Q: An isoleucine on a loop of the target, a DUF4336 domain-containing protein, lies against both helices of a 73-residue minibinder.

Target sequence: MEESAPGPKTRLCAFGPEIWTADGPSVSFFSFPYPTRMALIRLGDGGLFVWSPVALTAELRAEVEALGPPKFLVSPNKLHHLFLGEWKAAFPEAKLLASPGLRRRRKDLVFDADLDDAPDPGWAEDIDQVLFKGSVIMSEAVFFHHASRTAIFADLIENLPRDSVKGWRAVVARLDGVVEPNPGAPREWRLSFLDRKAARAALSRILAWKIERVLIAHGAPREHDAKAFVRRAFAWLS

Starting binder: MTPAQRVRARIMAILQVALMGLIDIARELRDGHQRGDVNDRDARDLRRGIDNGVDAVYRIRDAVILADWRDSQ

Predicted complex (target, then binder):
Amino acid sequence: MEESAPGPKTRLCAFGPEIWTADGPSVSFFSFPYPTRMALIRLGDGGLFVWSPVALTAELRAEVEALGPPKFLVSPNKLHHLFLGEWKAAFPEAKLLASPGLRRRRKDLVFDADLDDAPDPGWAEDIDQVLFKGSVIMSEAVFFHHASRTAIFADLIENLPRDSVKGWRAVVARLDGVVEPNPGAPREWRLSFLDRKAARAALSRILAWKIERVLIAHGAPREHDAKAFVRRAFAWLS
Amino acid sequence: MTPAQRVRARIMAILQVALMGLIDIARELRDGHQRGDVNDRDARDLRRGIDNGVDAVYRIRDAVILADWRDSQ
Repeated sequence: MEESAPGPKTRLCAFGPEIWTADGPSVSFFSFPYPTRMALIRLGDGGLFVWSPVALTAELRAEVEALGPPKFLVSPNKLHHLFLGEWKAAFPEAKLLASPGLRRRRKDLVFDADLDDAPDPGWAEDIDQVLFKGSVIMSEAVFFHHASRTAIFADLIENLPRDSVKGWRAVVARLDGVVEPNPGAPREWRLSFLDRKAARAALSRILAWKIERVLIAHGAPREHDAKAFVRRAFAWLS
Repeated sequence: MTPAQRVRARIMAILQVALMGLIDIARELRDGHQRGDVNDRDARDLRRGIDNGVDAVYRIRDAVILADWRDSQ
């Protein structure tokens, strides 16, 4: 009897017009699995914007190549870097973008540009962005995909399904403010926003987007009442 | 919890405490600098030290996440 847990089923799934997701392997965090997810956007020129890449399996690679050439490999914050090397090796023509602090953490990688508060000309017609500043520990680039009206967050909004954590872990996750129906950033990160004026300015720019969908790296995305969901996730900032 | 799970959980909790300590240091530095208790050069040097500390905490956290713990299979 050789029944084993199934491996990750990393396949592209349509999320909206010209935007897909792929769920990656869970990573262990406080001894429970923490789901990972990437987003993939096909740009007007046919190139692919790859956000927070997950593990690159042969199956995922084939699906990505069927959609078009990867043009940008984007890490939204300095914590989302584990799989960048293998994607750059597989797609050496793709531009690798460094979020703030990432160059220092991945000196083994050659980054082609830095993420900042303005979109790269190569995606500016399809994707808007805001660099969410104000934290003494890290910044995150938040993206908005125009065609699907999707706002994309990595760790600023986490929304773990209620039944994905059990026992004492469920209590800790609820107190951290990252479990359905109460989404948000982890508590220590919220407390690190010593420049609240900068953070509120970033949030105001995000709330000006016509948000109909929210895509996140960790937990359940939101496809209705999306702007109210964003407001609820940032209630700690008001 | 297995012994390996307990060790991992303890290390992660200690890392969180270390990160909160660095945030507290950053708050004290900001307040002191605004009052003129420290000059611009020294404040910049201290901030660089805080940034290095934060990076070190996250490097250890990455290593804990990537390690092959016996109970993670």

What surrounds it?

A: Around that residue, I137, the target offers hydrophobic V136, F29, F30 and L79, and charged R104, R105 and E188. Every structure and binding effect here comes from computation rather than experiment. The starting binder is the current lead.

Q: What do binder substitutions Q5->M, A13->S, I65->V and L66->M do?

A: They are predicted to be neutral. In helix 1, positions 5 and 13 lose only glancing contacts. In helix 2, V65 still grazes target S28, and methionine takes over leucine's contact with target L82.

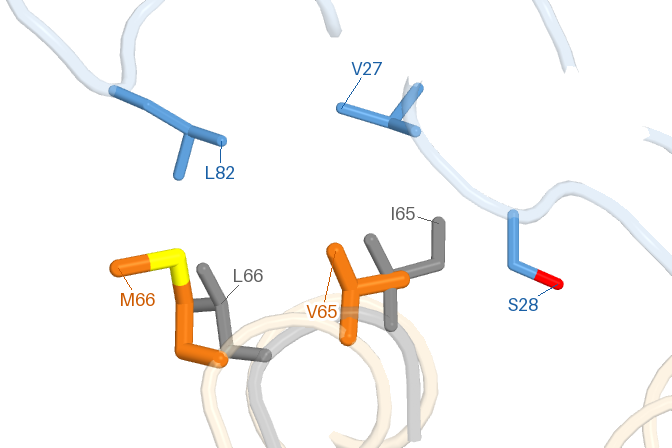
I65->V and L66->M near target V27, S28 and L82, with old side chains gray, new ones orange and target residues blue. These views use one predicted model apiece and draw its polar contacts as dashes; the text counts only contacts that most of the models share.

Q: And A26->P with L66->A?

A: This variant is far inferior by the score, with no reliable placement. Proline may distort helix 1 where A26 meets target V136, while alanine may be too short to reach target L82.

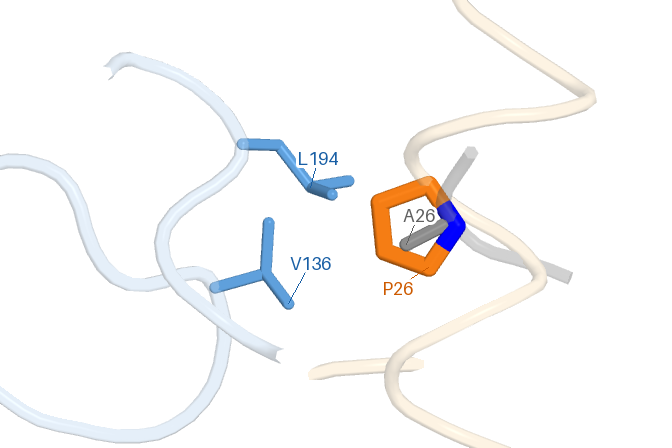
A26->P near target V136 and L194, overlaid on the lead's pose.

Q: What about R8->H with R27->P?

A: Modelled affinity hardly changes. P27 still rests against target L194, so this helical position accommodates proline. Hydrogen bonds from binder R8, R30 and R47 disappear, perhaps offset by binder W69 settling against target P25 and A55. The current lead stays.

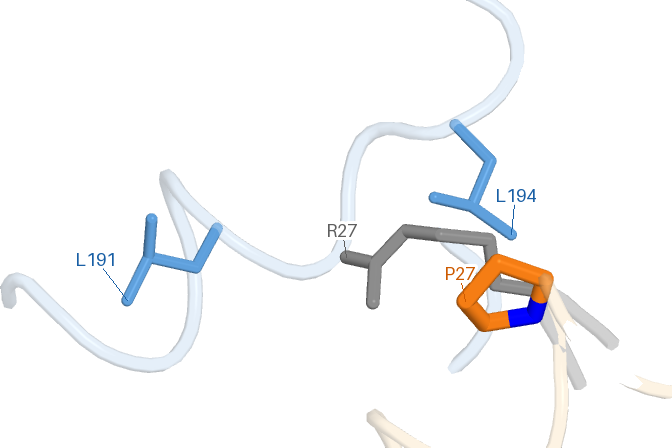
R27->P beside target L191 and L194.

Q: How does Y58->F, in helix 2, fare?

A: It is predicted to be neutral and is not kept. The ring stays against target K78 and L79, trading contact with target R105 for I137, while the backbone hydrogen bond to R105 survives. The hydroxyl appears dispensable.

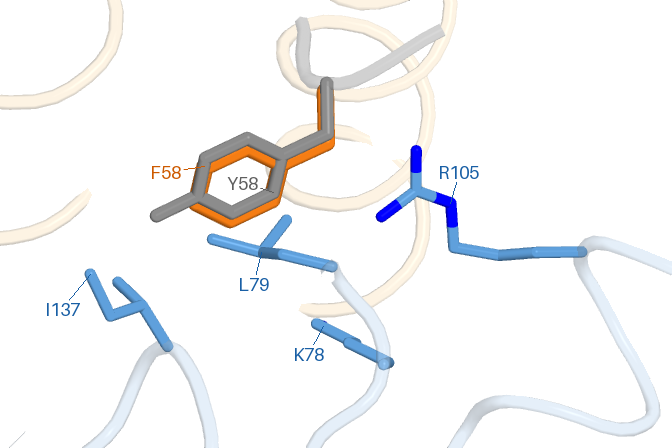
Y58->F among target K78, L79, R105 and I137.

Q: And Y58->H with I65->T?

A: The modelled interaction gets weaker. H58 loses target K78 and the backbone hydrogen bond, and binder M12 leaves target F29. A smaller, more polar ring may fill this site poorly, though T65, which only brushes target S28, could share responsibility.

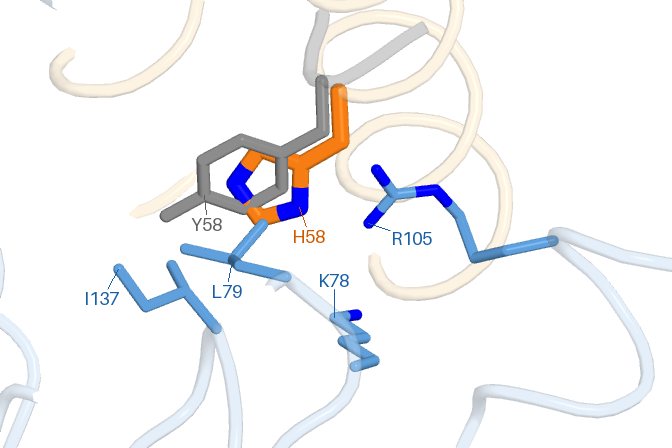
Y58->H among target K78, L79, R105 and I137.

Q: What comes of R30->L, R47->W and D62->M?

A: The variant underperforms in silico, and its placement is uncertain. The original arginines hydrogen-bond to the target backbone at L194 and V136, while D62 pairs with target H81 and R105. Hydrophobic replacements probably cannot sustain that polar network.

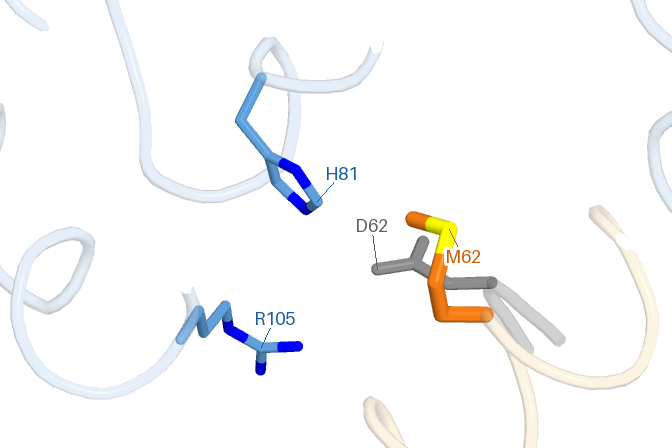
D62->M beside target H81 and R105.

Q: What does A13->E do alone?

A: Its predicted effect is neutral, so the current lead stands. Alanine skims target F30 and glutamate skims target W168, neither making a firm contact.

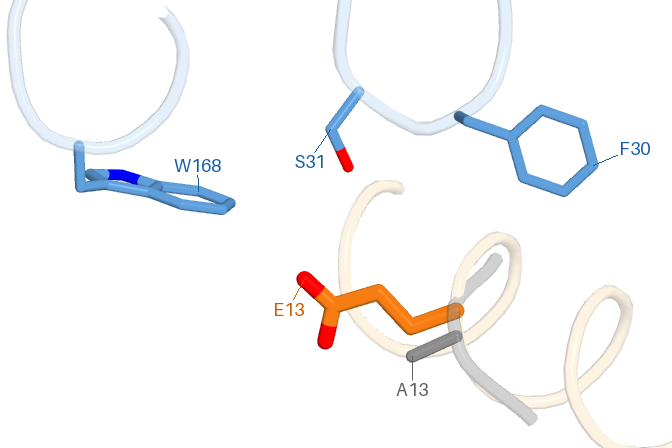
A13->E near target F30, S31 and W168.

Q: And A13->E together with L19->Q?

A: That pair is expected to reduce affinity. Since E13 alone is neutral, Q19 is the likely cause: leucine's hydrophobic contact with target I137 gives way to a faint one with target E188. Binder M12 also loses target F29.

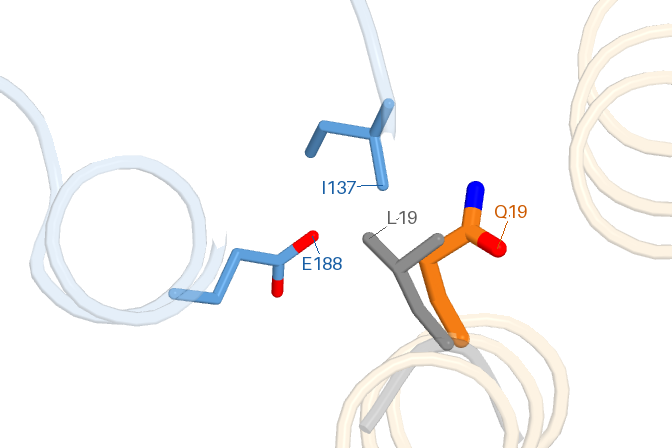
L19->Q near target I137 and E188.

Q: How about Q16->L, V54->L and R61->F?

A: This variant outperforms in silico and becomes the current lead. L16 sits against target F30 and E188, which glutamine only grazes, and L54 keeps target I137. F61 extends arginine's contact with target F29 to F30 and L79. Elsewhere, binder D68 and W69 gain contacts while M12 and L66 lose some. Better hydrophobic burial is plausible, but no substitution can be credited alone.

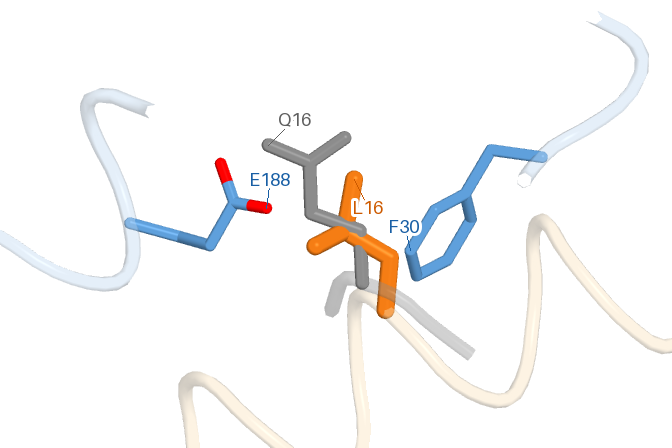
Q16->L beside target F30 and E188.

Q: What happens with I23->F, in helix 1?

A: It is predicted to be strongly deleterious, and no dependable pose emerges. Isoleucine nestles against target I137 and S192, where an aromatic ring probably lacks room.

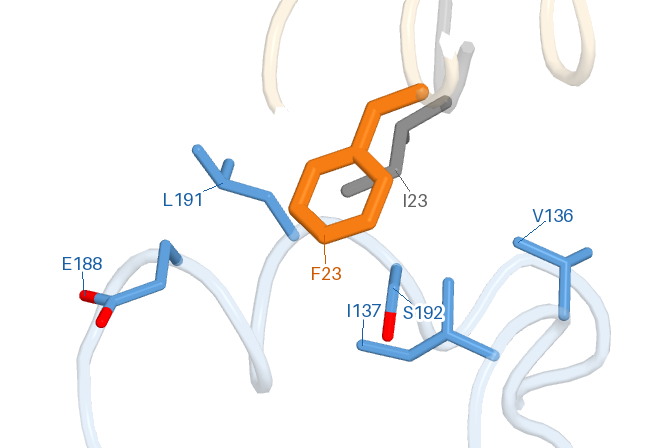
I23->F among target V136, I137, E188, L191 and S192.

Q: And I23->Y?

A: Tyrosine is also far inferior by the score, again without a settled pose. A hydroxyl that could bond to target S192 brings no rescue, suggesting that shape is the obstacle.

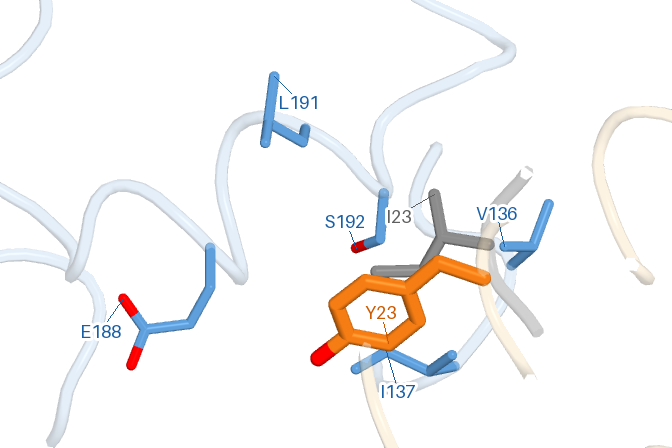
I23->Y among target V136, I137, E188, L191 and S192.

Q: What of A26->N, R27->K, R30->S and D55->N?

A: The modelled interaction gets much weaker, and the binder's position is unresolved. In the current lead, A26 touches target V136, R27 and R30 hydrogen-bond to the target backbone at L191 and L194, and D55 forms a salt bridge with target R104. Crowding, shorter reach or lost charge could each contribute.

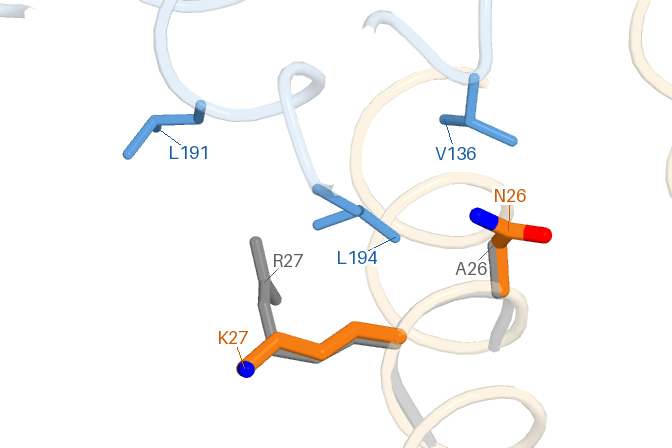
R27->K and A26->N near target V136, L191 and L194, overlaid on the lead's pose.

Q: And M12->F, R27->P, D55->P and D62->N?

A: These are expected to reduce affinity sharply, with no trustworthy pose. They remove the acids facing target R104 and R105, put proline in both helices and add bulk against target F30. P27 is tolerated in an earlier variant, so suspicion leans toward the others or the combination.

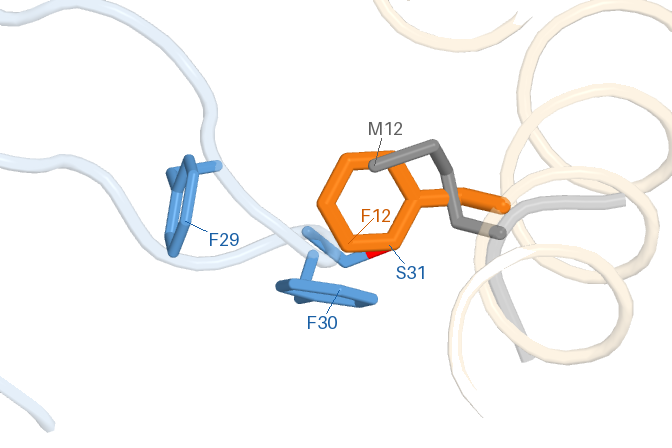
M12->F near target F29, F30 and S31, overlaid on the lead's pose.

Q: What does L16->R do?

A: It is predicted to be beneficial, giving a new current lead. Arginine retains leucine's contacts with target F30 and E188 and adds salt bridges to target D176 and E188. Its long stem and charged tip seem suited to this border between aromatic and acidic surface.

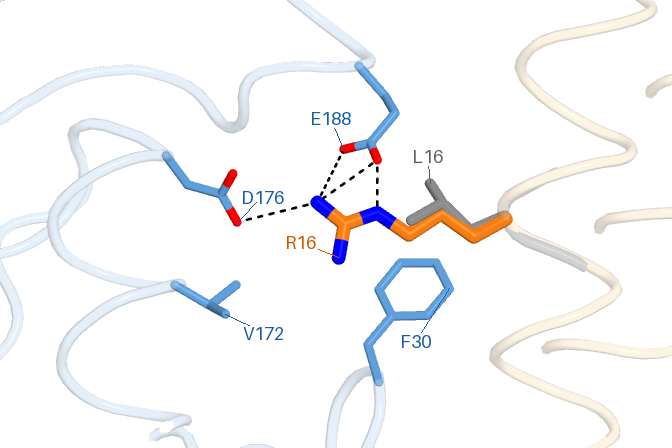
L16->R among target F30, V172, D176 and E188.

Q: How do L54->V and Y58->F fare together?

A: The variant is superior by the score, and both substitutions carry forward. The restored valine still touches target I137. F58 keeps tyrosine's contacts and also reaches I137. Since Y58->F is neutral in the starting binder, the gain may depend on valine or on the intervening changes.

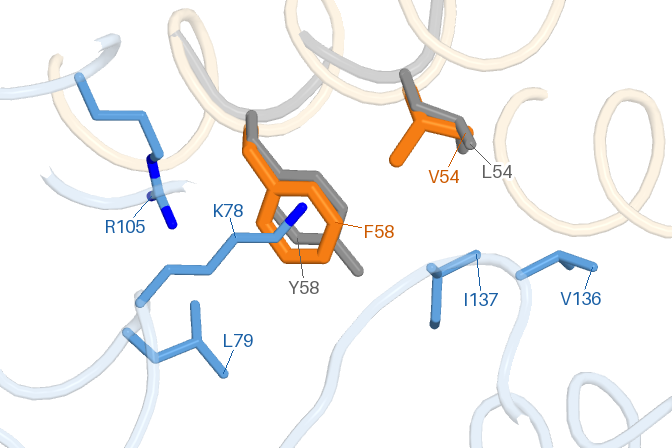
Y58->F and L54->V near target K78, L79, R105, V136 and I137.

Q: And D51->F, in helix 2?

A: It underperforms in silico. Aspartate only brushes target V136, whereas phenylalanine lies against target R104. The added contact does not explain the decline, though losing negative charge near that arginine might.

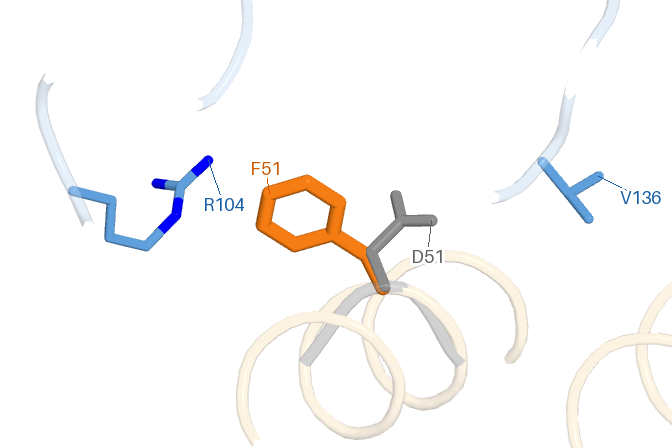
D51->F near target R104 and V136.

Q: What about A13->E, R16->H, V17->P and R41->E?

A: The set is expected to enhance affinity and becomes the current lead. E13, neutral in the starting binder, now forms a salt bridge with target R174. H16 gives up arginine's salt bridges but stays against target F30 and hydrogen-bonds to target E188. Positions 17 and 41 have no lasting target contact before or after. Binder M12, R59 and W69 gain contacts with target F29, R105 and V27, respectively. Individual contributions remain unresolved.

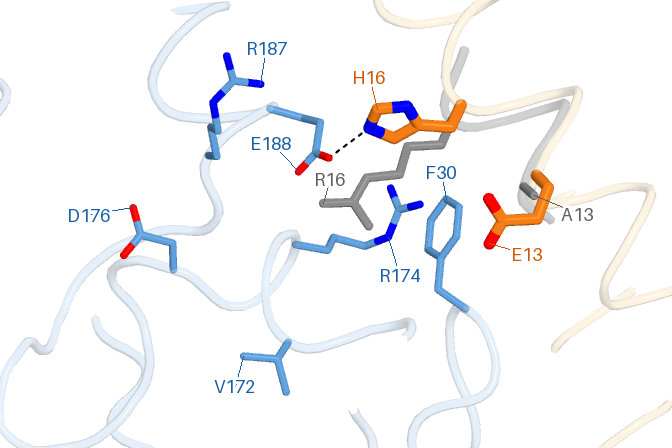
R16->H and A13->E near target F30, V172, R174, D176, R187 and E188.

Q: Which design is best overall?

A: This latest lead, which is far superior to the start by the score and has a confidently modelled interface. Its net substitutions are A13->E, Q16->H, V17->P, R41->E, Y58->F and R61->F.

Final binder: MTPAQRVRARIMEILHPALMGLIDIARELRDGHQRGDVNDEDARDLRRGIDNGVDAVFRIFDAVILADWRDSQ

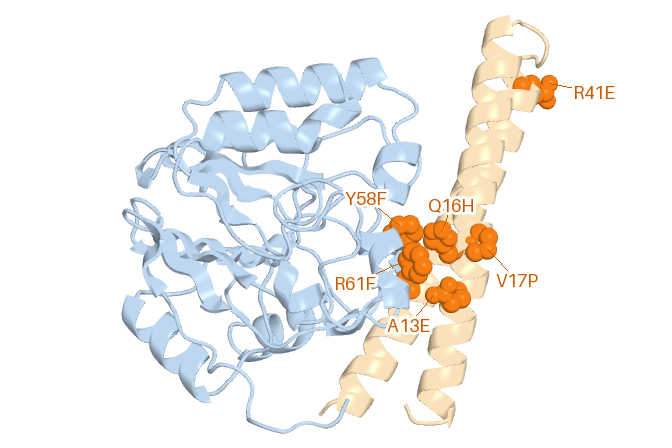
The final complex, with the target pale blue, the binder pale orange and side chains differing from the start as orange spheres.

Q: What does this target want from a binder?

A: The predictions favor aliphatic side chains around target I137, supplied by binder L19, I23 and V54, with small A26 against target V136. Binder F58 lies by target K78 and L79, F61 and M12 cover target F29 and F30, and W69 extends the interface toward target P25 and F83.

Around this core, the favored designs match polar partners. Binder position 16 takes arginine or histidine, able to touch target F30 while bonding to E188. Binder E13, D55 and D62 pair with target R174, R104 and R105, and binder R27 and R30 reach the target backbone.

In the binder, the predictions argue against aromatic rings at 23, phenylalanine at 51 and glutamine at 19. Less certainly, because those changes come in groups, they discourage histidine at 58, replacing A26 and removing the acids at 55 and 62.